Side-chain replacements in a minibinder against a Micrococcales 8-oxo-dGTP diphosphatase

The starting design is a helical minibinder of 82 residues, modelled with its second helix lying across several strands of the target, an 8-oxo-dGTP diphosphatase from Micrococcales. Every structure described here, like every gain, loss or neutral effect, is a computational estimate rather than a measurement.

Target sequence: MPPSPADAEPLRVVAAVIADGSRVLACRRAPGKDAAGRWEFPGGKVEAGETPEEALEREIREELGVPIRVGALLDRTTTVVGTRAIDLACYAAALTGAVPESSTDHDLLRWVESGDLDTLDWADADRPVVRVLGER

Starting binder sequence: SRKALEKYLAVAKKAVEEYEKKGKSPVVMAFFLAVTLQAVPDPEIQEIAKELSELLKEPNDNKKMIKAIKKLIKRLKEILGQ

Predicted starting complex, target first:
Amino acid sequence: MPPSPADAEPLRVVAAVIADGSRVLACRRAPGKDAAGRWEFPGGKVEAGETPEEALEREIREELGVPIRVGALLDRTTTVVGTRAIDLACYAAALTGAVPESSTDHDLLRWVESGDLDTLDWADADRPVVRVLGER
Amino acid sequence: SRKALEKYLAVAKKAVEEYEKKGKSPVVMAFFLAVTLQAVPDPEIQEIAKELSELLKEPNDNKKMIKAIKKLIKRLKEILGQ
Repeated sequence: MPPSPADAEPLRVVAAVIADGSRVLACRRAPGKDAAGRWEFPGGKVEAGETPEEALEREIREELGVPIRVGALLDRTTTVVGTRAIDLACYAAALTGAVPESSTDHDLLRWVESGDLDTLDWADADRPVVRVLGER
Repeated sequence: SRKALEKYLAVAKKAVEEYEKKGKSPVVMAFFLAVTLQAVPDPEIQEIAKELSELLKEPNDNKKMIKAIKKLIKRLKEILGQ
């Protein structure tokens, strides 16, 4: 019998919650991708031999073209999305250089106040960290 | 850099003001400060950044976060001569 989604090895993903003051950078997934039109924090898979910090620095440079400083882990939650478990580790981050204006994987970038995060339609895997950022 | 410290002071003041006046969570501004303060070569600032990072592991104690941010305000004012 094939394993259920809960039994499959989770996809390990890291994401950067990039802050500037009271705002965080949210990215809307482009048309033609899974969860198109939903919002996420930018990131990607950790490759062999990389730390999570190295993966984030690489992914953010590839996707957004900017350097970041990575801080502490904010949340790590496994979410079942369709037939796959996603193990998403979200890290605090801040820009160390230019502000990103475009993304290879996203069709819209938005700096969102912490009080307005719940107005966006987040991808399922990102909702746990969004709750952490918006807690009283 | 003096400009960076002035920005951190402004963010810290905003976090306290919005929490005290509107009850808004300081979590985003706290982690912004925790990450960016790592670059500030002041031992007291480094200890405050570490304290904020620890509180952010379980961010359900806004009063402790605000207390740490108030210590940051005091130290930044000392460094900036304000």

On binder helix 2, Val27, Val28, Phe31, Phe32 and Val35 cover a largely nonpolar target surface that includes Ala19, Val24, Leu74, Ala92 and Leu133. From helix 1, binder Lys7 and Lys14 form salt bridges with target Asp20 and Glu113, respectively. The binder's loop residues Ser25 and Asn62 hydrogen-bond to the backbone at the target's C-terminus. Each round makes a replacement in the running best, initially this design, and is judged against it.

1. Val28Thr, in helix 2, ranks worse and is not kept. Valine nestles against target Ser22, Val24, Ser114 and Leu133, whereas threonine only grazes Ala19, Val24, Ser114 and Leu133. The two side chains are similar in shape, so the likely cost is the exchange of a methyl group for a hydroxyl in a partly nonpolar site.

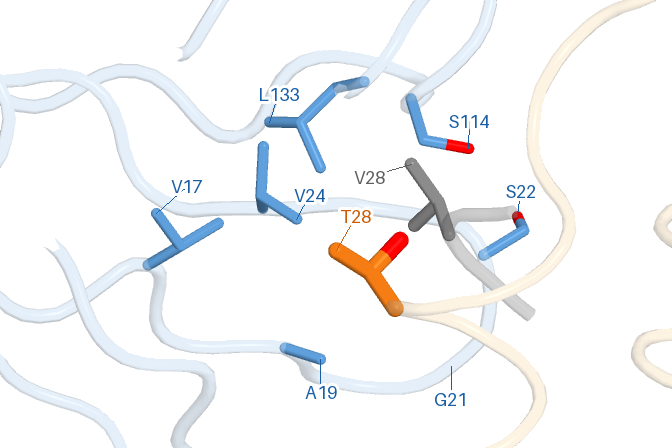
Val28Thr near target Ser22, Val24, Ser114 and Leu133, with the old side chain in gray, the new one in orange and target residues in blue. The close-ups each come from a single predicted structure, whose polar contacts are dashed; the text counts only contacts that most of the models share.

2. Lys57Gln, in helix 3, is predicted to improve binding and enters the running best. Lysine has no stable contact with the target, while glutamine rests against target Ala72. A shorter, uncharged side chain may settle more easily beside this small nonpolar residue.

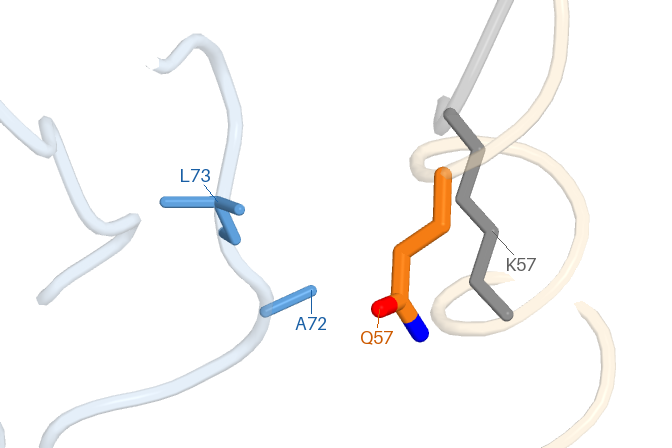
Lys57Gln beside target Ala72 and Leu73.

3. Phe32Arg, in helix 2, brings a large predicted loss and is discarded. The phenyl ring lies over target Ala19, Asp20 and Gly21. With arginine the binder adopts a different pose, in which the new residue meets target Leu133 and Glu135 and hydrogen-bonds to the latter's backbone. This suggests that the flat ring helps seat the helix in a way a flexible, charged chain cannot.

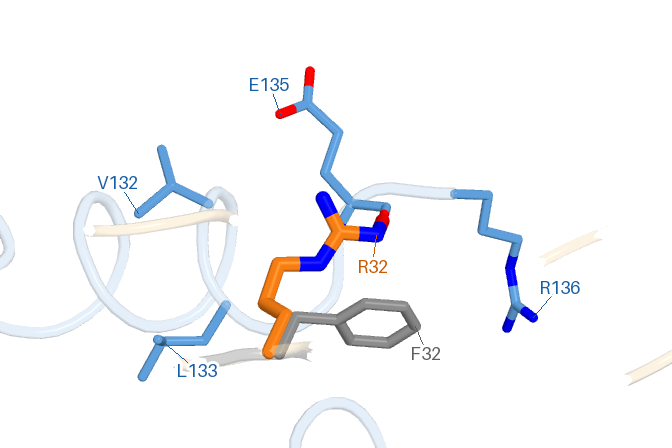
Phe32Arg near target Leu133 and Glu135, with the old binder laid onto the new pose.

4. Thr36Ser leaves the ranking essentially unchanged, so threonine stays. This helix 2 residue brushes target Ala94, and serine makes similarly faint contact with Arg69 and Ala94. The threonine methyl group appears to contribute little.

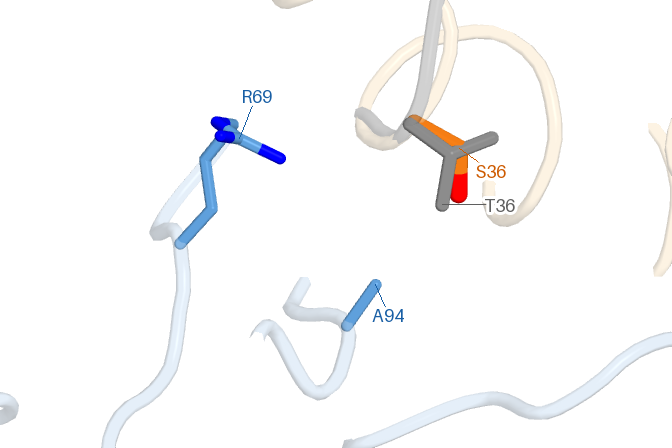
Thr36Ser beside target Arg69 and Ala94.

5. Asp61Ala, in a binder loop, is computed to be favorable and is carried forward. Neither residue has a steady partner on the target, and elsewhere binder Gln38 and Gln57 lose their respective contacts with target Arg69 and Ala72. The contacts do not explain the gain.

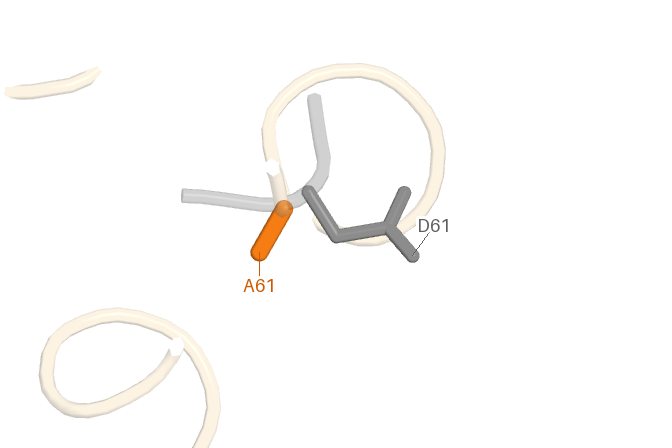
Asp61Ala, with no target residue close enough to be drawn.

6. With Ser53Leu, in helix 3, the modelled interface deteriorates sharply, and serine is retained. Both residues only skim target Ala72, so the contacts leave the loss unexplained. One possibility is that the bulkier leucine disturbs the arrangement of the binder's own helices.

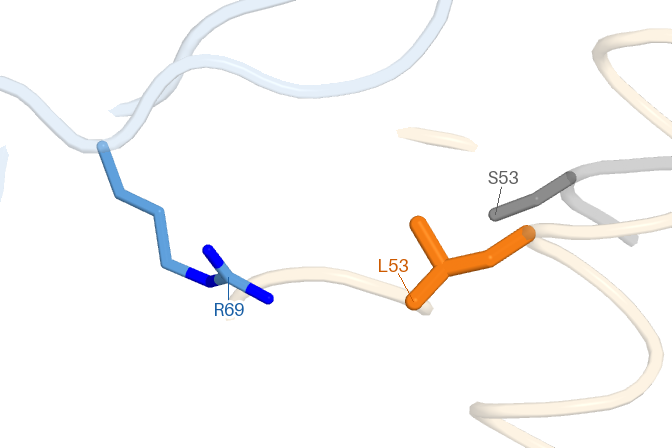
Ser53Leu shown with target Arg69.

7. Lys14Gln, in helix 1, is computed to be neutral and is not adopted. Lysine hydrogen-bonds to target Ser22 and pairs with Glu113, while glutamine keeps just a light touch on Ser22. Such polar bonds often yield little net benefit because water competes for both partners, which may be the case here.

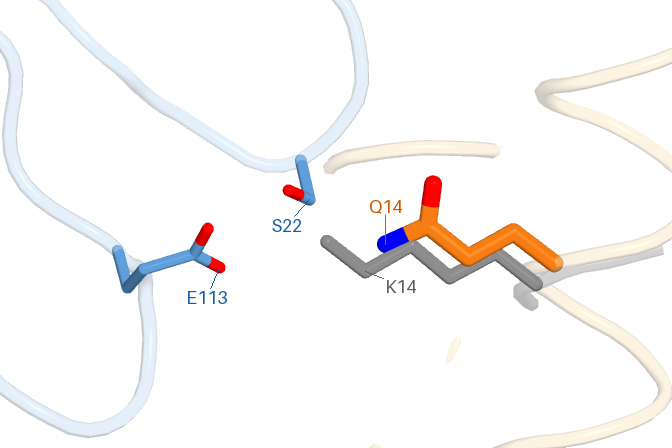
Lys14Gln beside target Ser22 and Glu113.

8. Thr36Asn is predicted to impair binding and is set aside. Threonine's marginal contact with target Ala94 gives way to equally marginal contacts with Ala94 and Leu95, which hardly accounts for the result. Since serine is tolerated, the larger amide may fit poorly here, or asparagine may suit helix 2 less well.

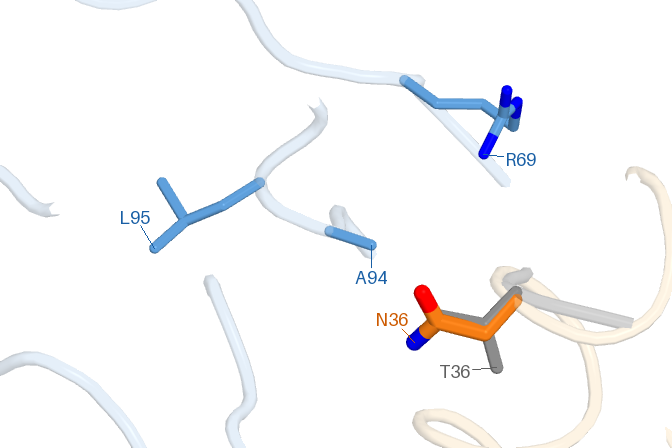
Thr36Asn near target Arg69, Ala94 and Leu95.

9. Phe31Ile, in helix 2, ranks better and joins the running best. Phenylalanine contacts target Val17, Ala19, Leu74, Ala92 and Leu133, of which isoleucine keeps Ala19, Leu74 and Ala92. Elsewhere, binder Ser25 gains a hydrogen bond to the backbone of target Leu133 and a contact with Gly134, and binder Val28 reaches target Arg23, although binder Lys14 loses its salt bridge. A smaller hydrophobic side chain plausibly lets the neighboring residues settle more closely against the target.

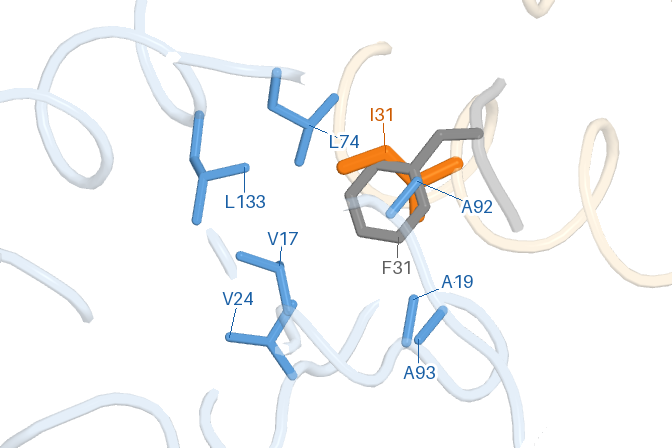
Phe31Ile among target Val17, Ala19, Leu74, Ala92 and Leu133.

10. Lys14Glu makes no appreciable difference to predicted binding, and lysine remains. The hydrogen bond to target Ser22 fades to a glancing contact, and binder Ser25 and Asn62 lose their bonds to the backbone of target Leu133 and Arg136. Binder Lys24 meanwhile pairs with target Glu113, perhaps in compensation. Together with the glutamine variant, this suggests that position 14 needs no particular charge.

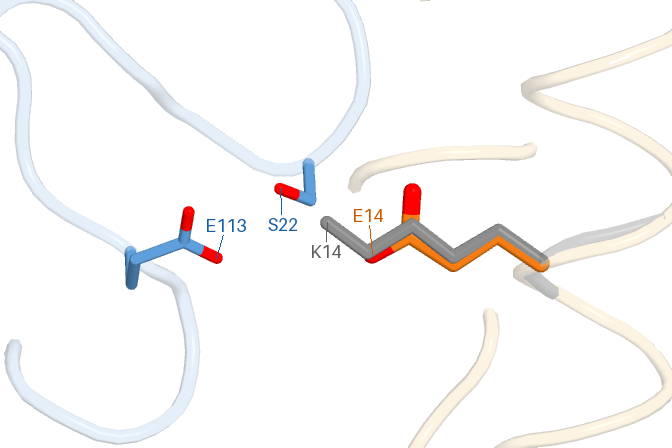
Lys14Glu beside target Ser22 and Glu113.

11. Lys7Arg, in helix 1, ranks level with the running best and is not taken up. Both side chains form a salt bridge with target Asp20, so either positively charged group seems to serve.

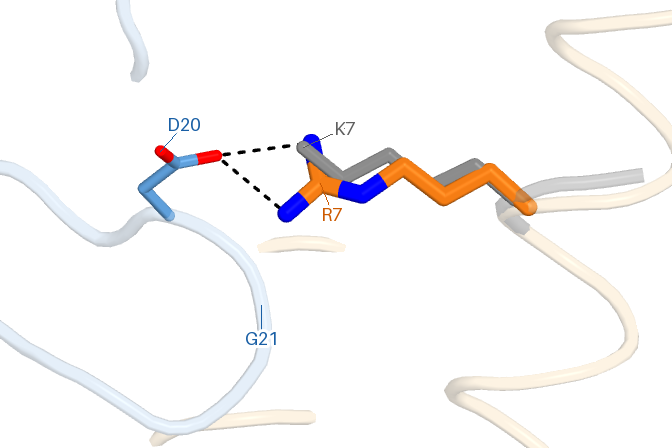
Lys7Arg beside target Asp20 and Gly21.

12. Leu55Asp, in helix 3, gives neither a predicted gain nor a loss, and leucine is kept. Leucine lightly touches target Arg136, whereas aspartate finds no lasting partner despite its complementary charge. Binder Ser25 also loses its bond to the backbone of target Leu133, at no evident cost.

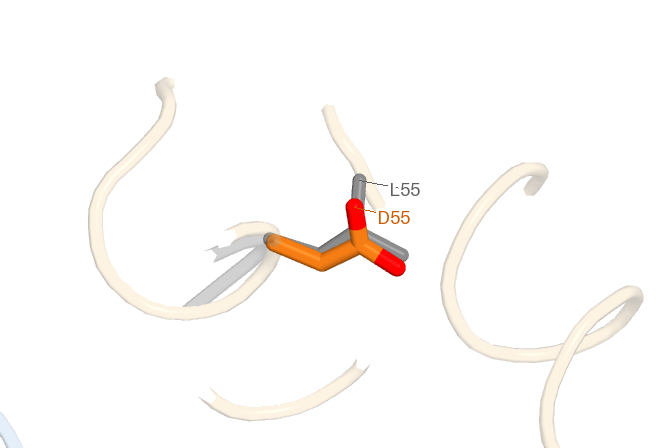
Leu55Asp, with no target residue near enough to be shown.

13. Ile31Val ranks about the same, leaving isoleucine in place. Valine is one carbon smaller but engages the same target residues, Ala19, Leu74 and Ala92. A compact, branched hydrophobic side chain appears sufficient for this patch.

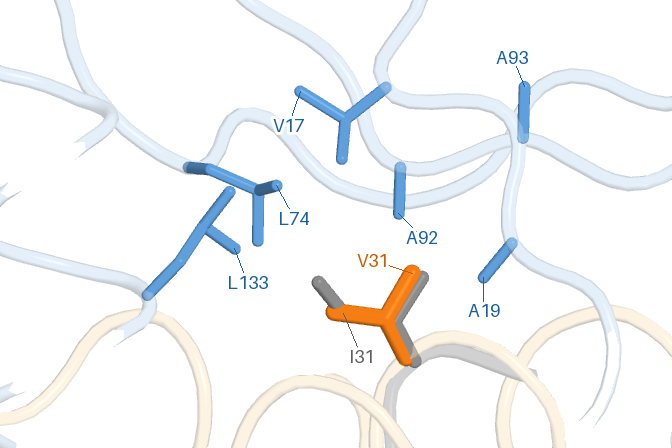
Ile31Val among target Ala19, Leu74 and Ala92.

14. The computed effect of Leu55Val is negligible, and the running best stands. Valine gives up leucine's faint contact with target Arg136. As aspartate is tolerated too, this side chain probably has little role in recognition.

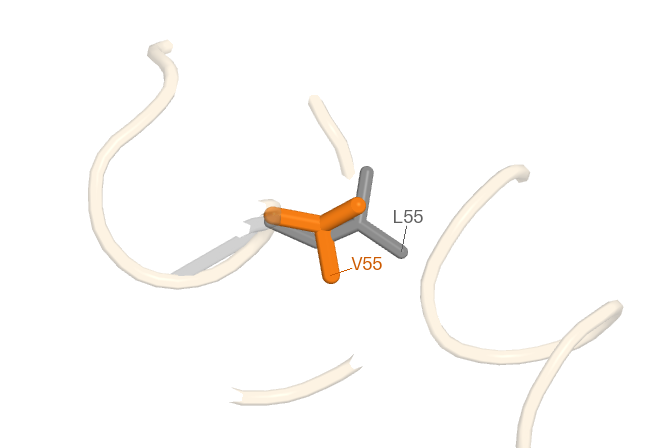
Leu55Val, with no target residue within drawing distance.

15. Val28Asp is computed to be strongly unfavorable and is rejected. Valine sits among target Ser22, Arg23, Val24, Ser114 and Leu133. With aspartate the pose shifts, and the residue instead meets target Gly71 and forms a backbone-to-backbone hydrogen bond with Ala72. Binder Val11 loses its contact with target Gly21, and binder Lys14 and Ser25 lose their hydrogen bonds to target Ser22 and Leu133. Burying a charge generally costs more than burying a hydroxyl, which would explain why aspartate fares even worse than threonine.

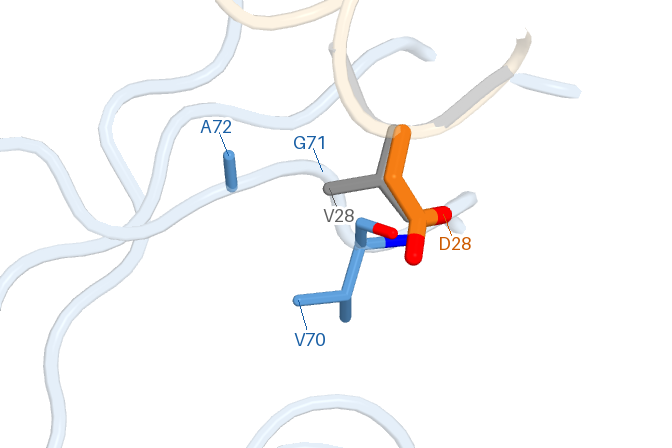
Val28Asp near target Val70, Gly71 and Ala72, with the old binder laid onto the new pose.

16. Met29Phe, in helix 2, is predicted to leave binding much as it is, so methionine stays. The ring keeps methionine's contact with target Ser22 and adds Gly21. Binder Lys24 gains a salt bridge with target Glu113, and binder Gln57 a hydrogen bond to the backbone of target Leu73. However, binder Lys14 loses its bond to target Ser22, and binder Ser25 its links to target Leu133 and Gly134, so the changes may cancel.

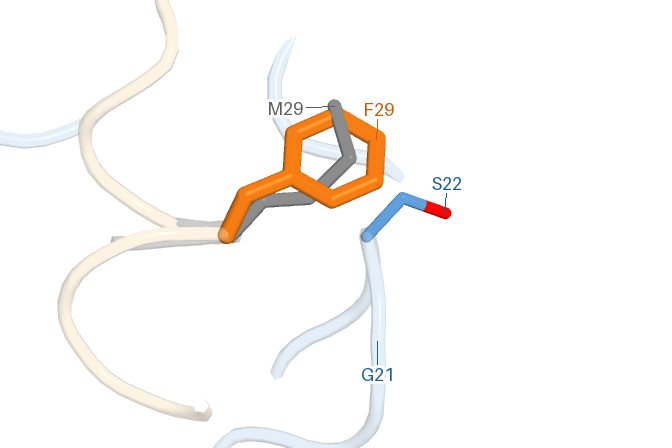
Met29Phe beside target Gly21 and Ser22.

The best design overall is Phe31Ile+Lys57Gln+Asp61Ala, which ranks far better than the start and has a confidently predicted interface. In its model, the contacts of binder Gln38 with target Arg69 and of binder Gln57 with target Ala72 are present again.

Final binder sequence: SRKALEKYLAVAKKAVEEYEKKGKSPVVMAIFLAVTLQAVPDPEIQEIAKELSELLQEPNANKKMIKAIKKLIKRLKEILGQ

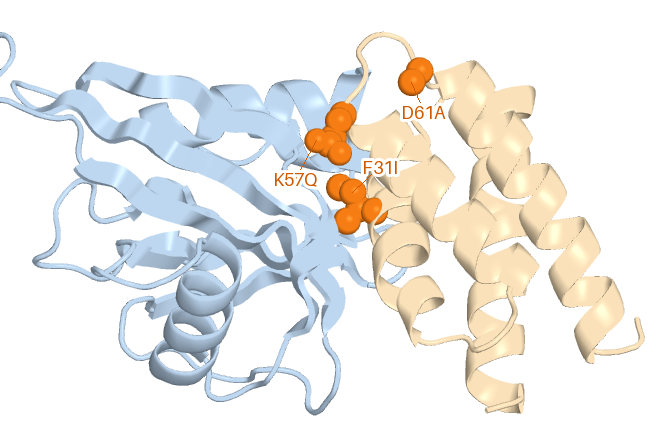
The final complex, with the target in pale blue, the binder in pale orange and the side chains from Phe31Ile+Lys57Gln+Asp61Ala as orange spheres.

Against this target, the predictions favor an interface carried by the nonpolar face of binder helix 2. They favor valine at position 28 against target Val24 and Leu133, isoleucine or valine rather than phenylalanine at 31 against Ala19, Leu74 and Ala92, and phenylalanine at 32 over Ala19 to Gly21. Binder Val27 and Val35 extend this face but are not varied here.

Around that core, the predictions prefer glutamine to lysine at binder position 57 and alanine to aspartate at 61. They accept lysine or arginine at 7, opposite target Asp20, and threonine or serine at 36, while positions 14, 29 and 55 tolerate the replacements tried. They weigh most heavily against aspartate at 28, arginine at 32 and leucine at 53, and less severely against threonine at 28 and asparagine at 36.